Researcher: The surface this nanobody covers spans helices, strands and loops of a bacterial DNA-binding transcriptional regulator of the PadR family.

The target sequence is MDGLGRFAEPSVLILTSLAGGPKHGYALIKDIEGLAGTVVGPGTLYAALSRLQKSRLIEALPEEERRRPYQITPTGVQALRTYLEQARQVSTVGLKRLTAFA

The starting nanobody is QLQLVESGGGLVQAGGSLRLSCTASGSSNYMGWFRQGPGKEREFVASISTGTGRLYYADSVKGRFTISRDNAKNTLYLQMNSLKSEDTAVYYCAALYFPRGGNLIIHWGKGTRVTVSS

Modeller: All structures and outcomes here come from computation, not experiment. Numbering runs sequentially along each chain rather than by an antibody scheme, and residues are the binder's unless labelled as the target's.

Researcher: The first trial is Y56Q. Y56 lies against target R56 and T73 and hydrogen-bonds to target E59. Does the variant bind more tightly than the start?

Modeller: Yes, far more tightly in the prediction, so it becomes the parent sequence. Q56 touches target R56 and T75, hydrogen-bonding to the arginine's backbone and to the threonine. A flexible amide probably suits these polar partners better than a bulky ring.

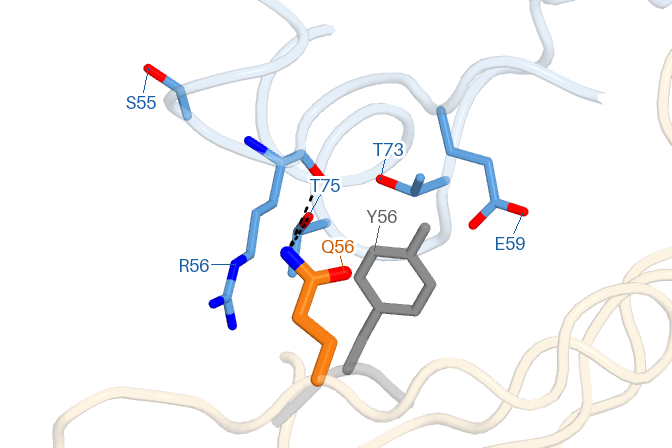
Y56Q beside target S55, R56, E59, T73 and T75, with the old side chain gray, the new one orange and target residues blue. Only one of the repeated predictions is pictured each time, with dashes for its possible hydrogen bonds; the text follows the consensus of the predictions, so the two can differ.

Researcher: Y30 hydrogen-bonds to target E59 and Q71 and rests along target Q71 through P74. What does Y30Q do to complex formation?

Modeller: It is predicted to be strongly disfavoured. No reliable pose emerges, but glutamine presumably cannot replace the ring's broad packing.

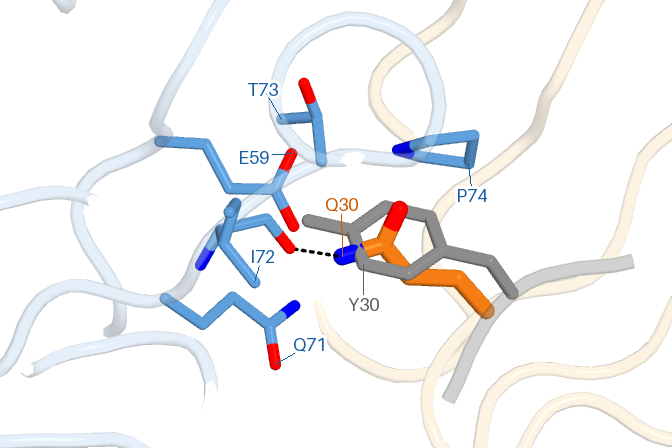
Y30Q with target E59 and Q71 through P74.

Researcher: T52 touches target E59 and hydrogen-bonds to it. Which way does affinity move with T52I?

Modeller: Downward, as modelled. I52 finds no stable partner, and N29, Y30 and Q56 lose contacts too. The carboxylate likely needs the hydroxyl that isoleucine lacks.

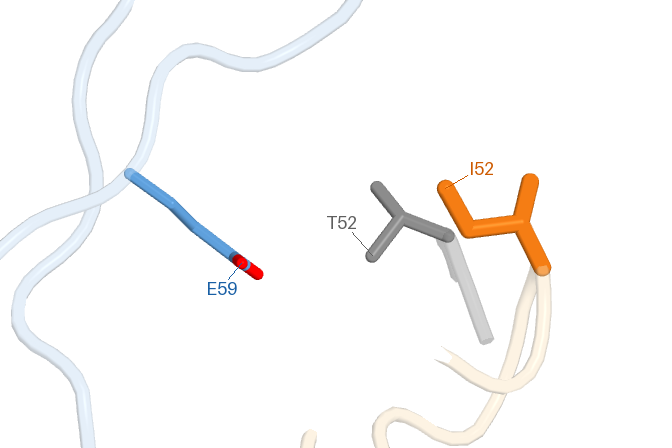
T52I beside target E59.

Researcher: Y30E+F98S replaces both that tyrosine and F98, which lies against target A19, G21, P22, Q71 and I72. Does it bind more tightly than the parent sequence?

Modeller: No; predicted binding is far weaker, with no dependable pose. Losing aromatic packing and putting an acid near target E59 could both hurt, but this trial cannot separate the swaps.

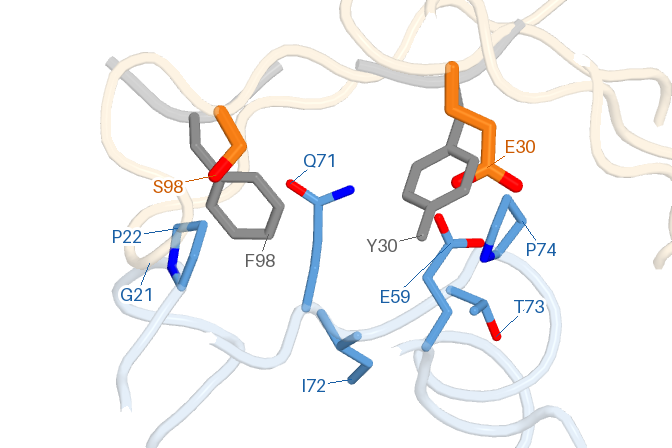
Y30E+F98S laid onto the earlier design's pose, with target G21, P22, E59 and Q71 through P74.

Researcher: Does F98S alone, removing that same phenyl ring, tighten binding?

Modeller: No, it is predicted to bind far less tightly. Its placement is uncertain, though serine is probably too small to span the target's loop and strand.

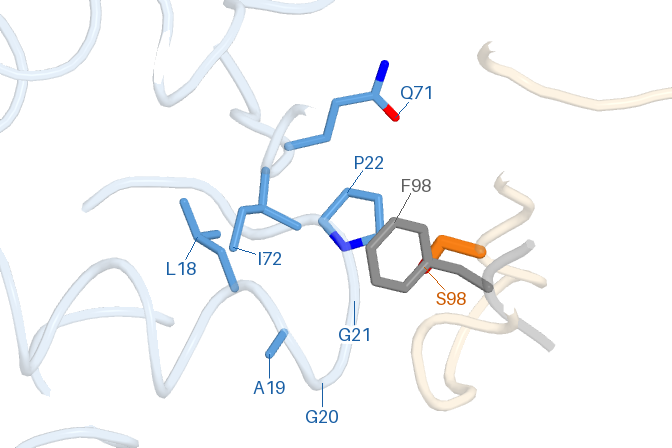
F98S with target L18 through P22, Q71 and I72.

Researcher: F98W puts a larger ring at that loop and strand. How does complex formation respond?

Modeller: It is predicted to be favoured, and W98 joins the parent sequence. It keeps phenylalanine's contacts, reaches target G20 and hydrogen-bonds to the backbone of target A19. The indole's extra surface and NH donor may both help.

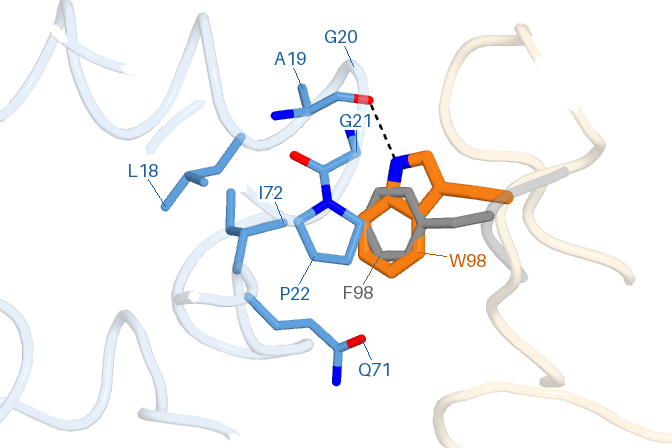
F98W with target L18 through P22, Q71 and I72.

Researcher: S47 sits against target P74. Where does affinity go with S47I?

Modeller: Sharply downward in the prediction. There is no trustworthy pose to inspect, but a branched side chain may crowd the proline.

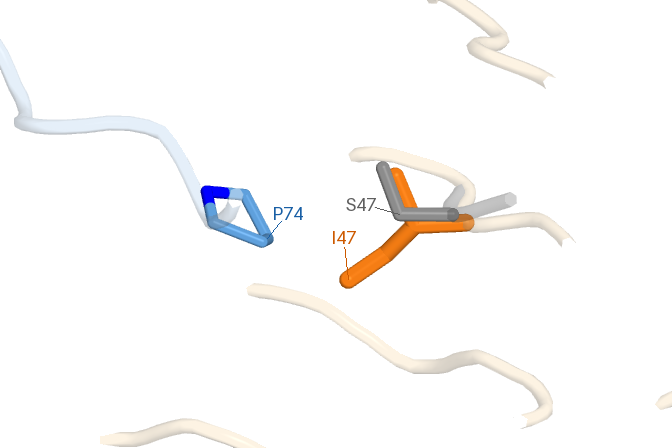
S47I beside target P74.

Researcher: Consider R54T+L104V. R54 forms a salt bridge with target E59, while L104 touches target V77 and shares a backbone hydrogen bond with target A19. Is binding tighter?

Modeller: Yes, it is predicted to be, and both swaps enter the parent sequence. T54 hydrogen-bonds to target E59, and V104 keeps leucine's contacts while also nestling against target A19. Elsewhere, I106 meets target V77 and R42 replaces F44 in bonding to target Q78, though Y30 and F44 shed some packing. The fit may be better overall, but neither swap can be credited alone.

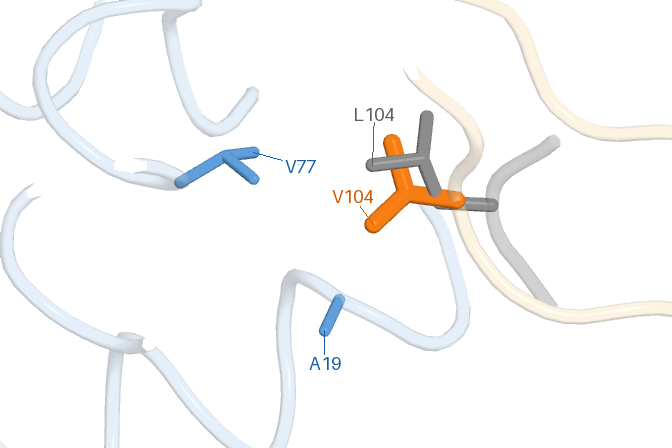
L104V with target A19 and V77.

Researcher: Y30L+N103M changes the tyrosine bonded to target E59 and Q71, plus an asparagine that only grazes target A19 and G20. Does this variant hold on more tightly?

Modeller: No, far less tightly by computation, and without a convincing pose. I suspect the loss of the well-connected tyrosine, although the swaps are not separated.

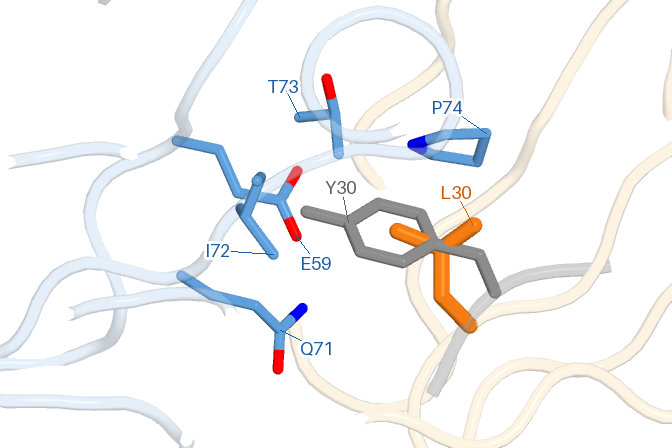
Y30L with target E59 and Q71 through P74.

Researcher: T52H replaces a hydroxyl bonded to target E59 with an imidazole. What is expected for complex formation?

Modeller: It is predicted to be disfavoured. H52 leans on target L61 and P62 instead, and S49 also loses its bond to target E59. The new packing apparently cannot repay the lost hydrogen bonds.

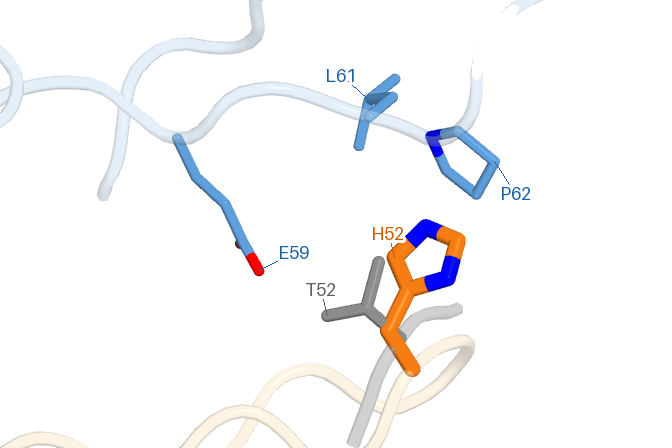
T52H with target E59, L61 and P62.

Researcher: W98 bonds to the backbone of target A19 and covers target G21, P22, Q71 and I72. Which direction does W98Y take affinity?

Modeller: Steeply downward, as computed. Y98 bonds to the backbone of target L18 and touches target G20 through P22, but leaves target Q71 and I72. Phenylalanine and tryptophan both reach that strand, which suggests that bridging to it matters.

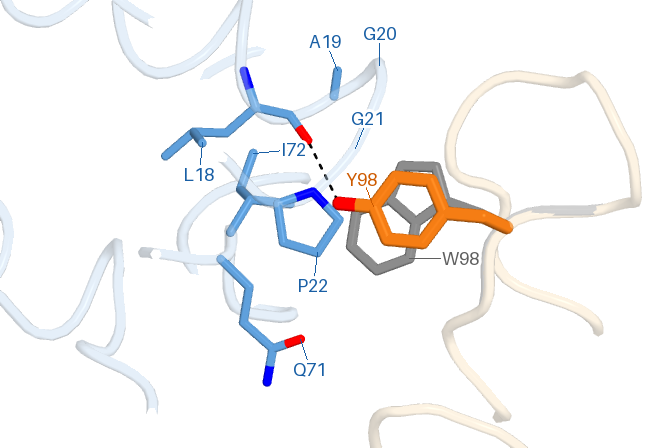
W98Y with target L18 through P22, Q71 and I72.

Researcher: Y30F+I106L removes the hydroxyl from the tyrosine bonded to target E59 and Q71, and reshapes a side chain touching target V77. Does it bind more tightly than the parent sequence?

Modeller: No; modelled binding is much weaker. F30 still packs but makes neither hydrogen bond, and L106 spreads over target P74, V77 and Q78. R42 and T54 lose their bonds too. The missing hydroxyl is a plausible cause, though I106L may contribute.

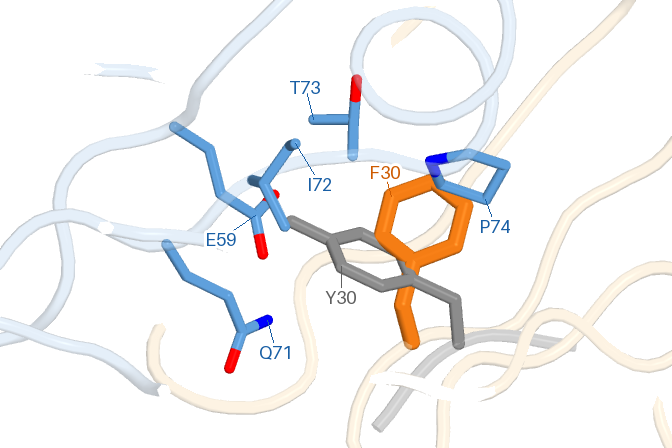
Y30F with target E59 and Q71 through P74.

Researcher: T54 hydrogen-bonds to target E59. Does the T54N variant bind more tightly?

Modeller: No, about as tightly in the prediction, so the parent sequence keeps T54. N54 bonds to the same glutamate, suggesting that either small donor serves.

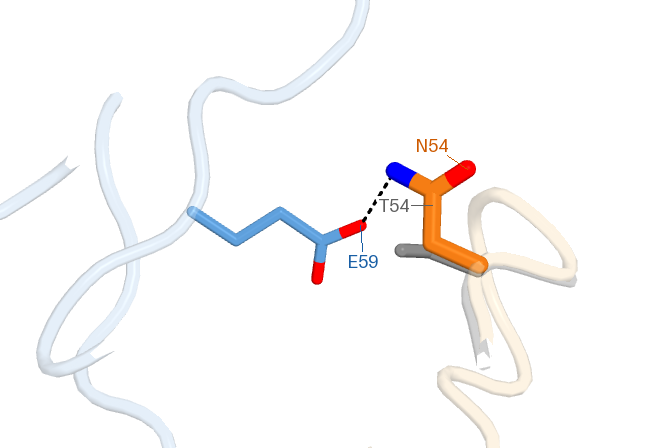
T54N beside target E59.

Researcher: In the current parent sequence, S47 only brushes target P74. How does S47I affect complex formation here?

Modeller: It is again predicted to be strongly disfavoured, with no reliable pose. Even with so little contact, this position may need to stay small.

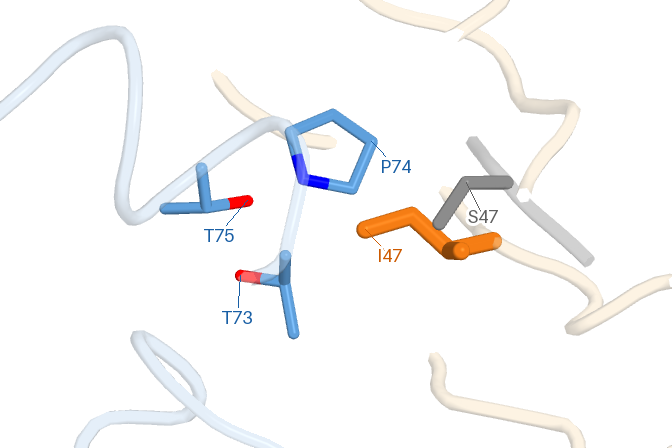
S47I with target T73, P74 and T75.

Researcher: Y30N puts a short amide where tyrosine bonds to target E59 and Q71. Which way does affinity move?

Modeller: Far downward, as predicted, and the binder cannot be placed with confidence. Asparagine can hydrogen-bond, but probably lacks the necessary reach and surface.

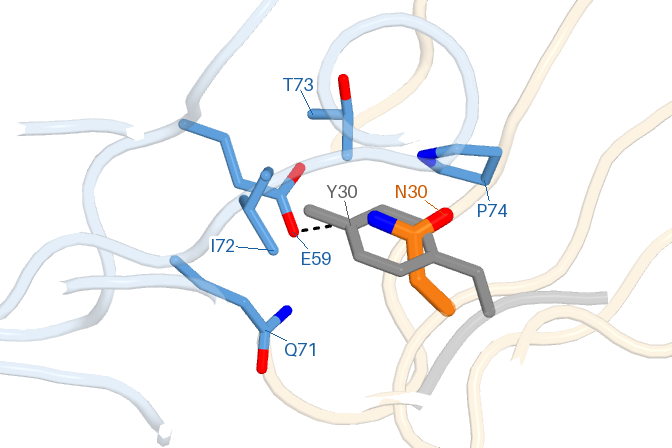
Y30N with target E59 and Q71 through P74.

Researcher: L96 rests on target P74. Is binding tighter with L96E?

Modeller: No; it is expected to be far weaker. E96 touches target T73 and P74, and some contacts appear elsewhere, but the bonds from R42 to target Q78 and Q56 to target T75 vanish. Burying a charge against proline is likely costly.

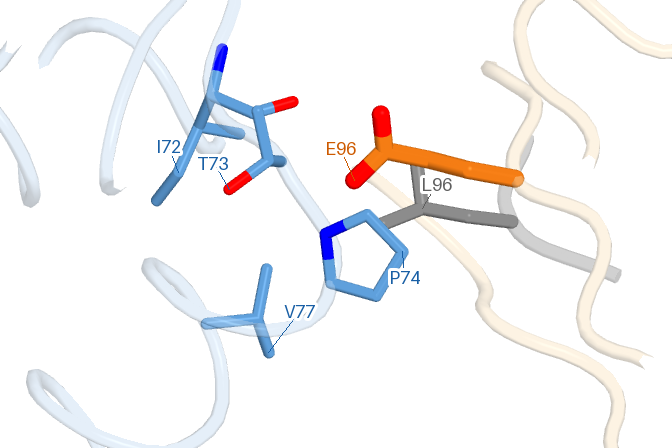
L96E with target I72, T73, P74 and V77.

Researcher: Q56 lies against target R56 and bonds to target T75. Does Q56G give a tighter complex?

Modeller: No, a looser one is predicted. G56 makes no lasting contact, and binder K62 now sits near the like charge of target R56. Glutamine's advantage over tyrosine therefore seems to involve its own contacts, beyond simply being smaller.

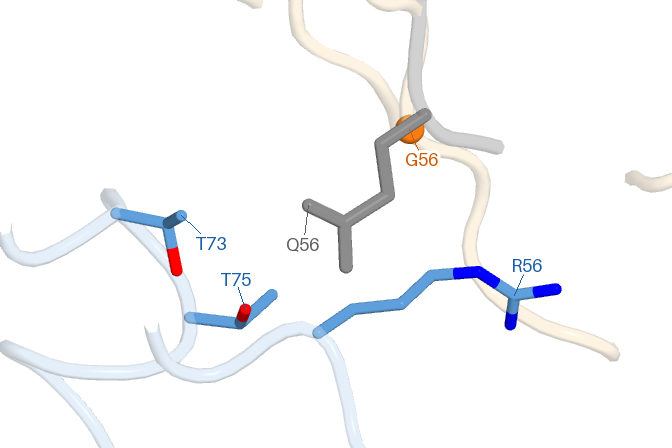
Q56G with target R56, T73 and T75.

Researcher: I106 touches target V77. What is the forecast for complex formation with I106Y?

Modeller: It is predicted to be strongly disfavoured. Y106 keeps that contact, adds packing against target P74 and bonds to its backbone, so the contacts do not explain the result.

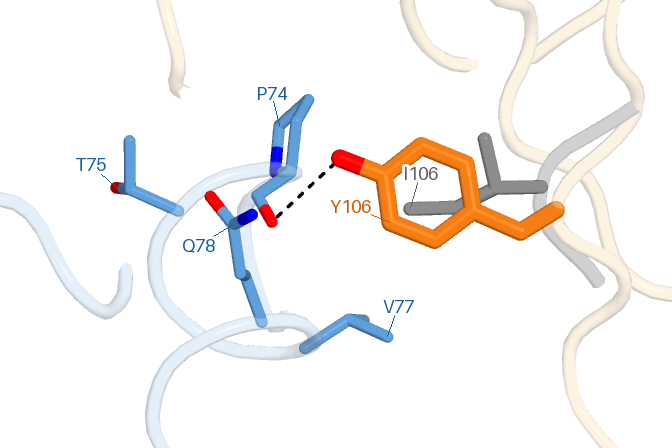
I106Y with target P74, T75, V77 and Q78.

Researcher: L96F makes the side chain resting on target P74 aromatic. Where does affinity head?

Modeller: Downward, in the model. F96 reaches target P74 and V77, but V104 and I106 lose their packing on that valine, and V104 also stops packing against target A19. The ring seems to displace its neighbours.

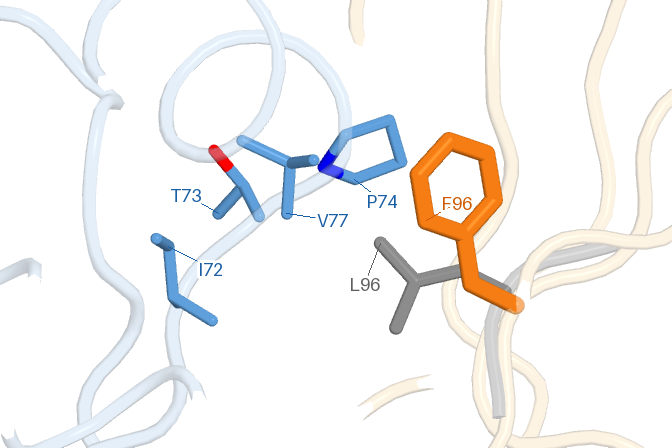
L96F with target I72, T73, P74 and V77.

Researcher: Which design comes out best overall?

Modeller: The one carrying R54T+Y56Q+F98W+L104V. It has a confidently modelled interface and is predicted to bind far better than the start.

Its sequence is QLQLVESGGGLVQAGGSLRLSCTASGSSNYMGWFRQGPGKEREFVASISTGTGTLQYADSVKGRFTISRDNAKNTLYLQMNSLKSEDTAVYYCAALYWPRGGNVIIHWGKGTRVTVSS

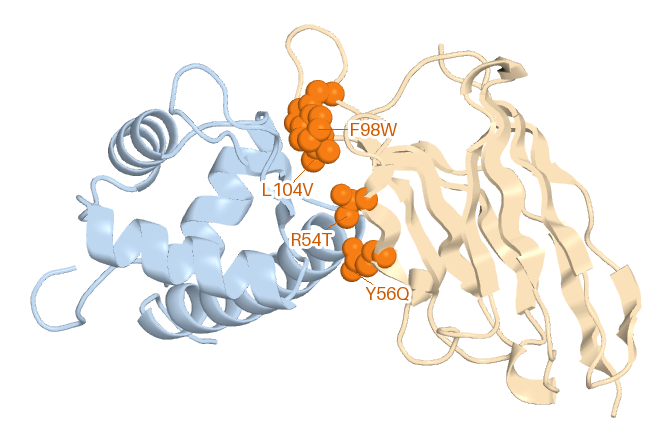
The final complex, with the target pale blue, the binder pale orange and side chains that differ from the start as orange spheres.

Researcher: So what does this target want from a binder?

Modeller: The predictions favour two aromatic anchors. Tyrosine at binder position 30 combines packing with hydrogen bonds to target E59 and Q71. Tryptophan at 98 bridges the target's loop and strand while bonding to the backbone of target A19.

Around target E59, they favour small hydrogen-bond donors: S49, T52, and threonine or asparagine at 54. Glutamine at 56 suits target R56 and T75. Over target P74 and V77, they favour moderately sized aliphatic side chains, as in L96, V104 and I106, although the valine's benefit is seen only together with R54T.

They argue against replacing either anchor, putting isoleucine at 47, losing the hydroxyl at 52, stripping the side chain from 56, placing an acid at 96, or fitting aromatic rings at 96 or 106. On this surface, extra contacts at one position do not guarantee better predicted binding.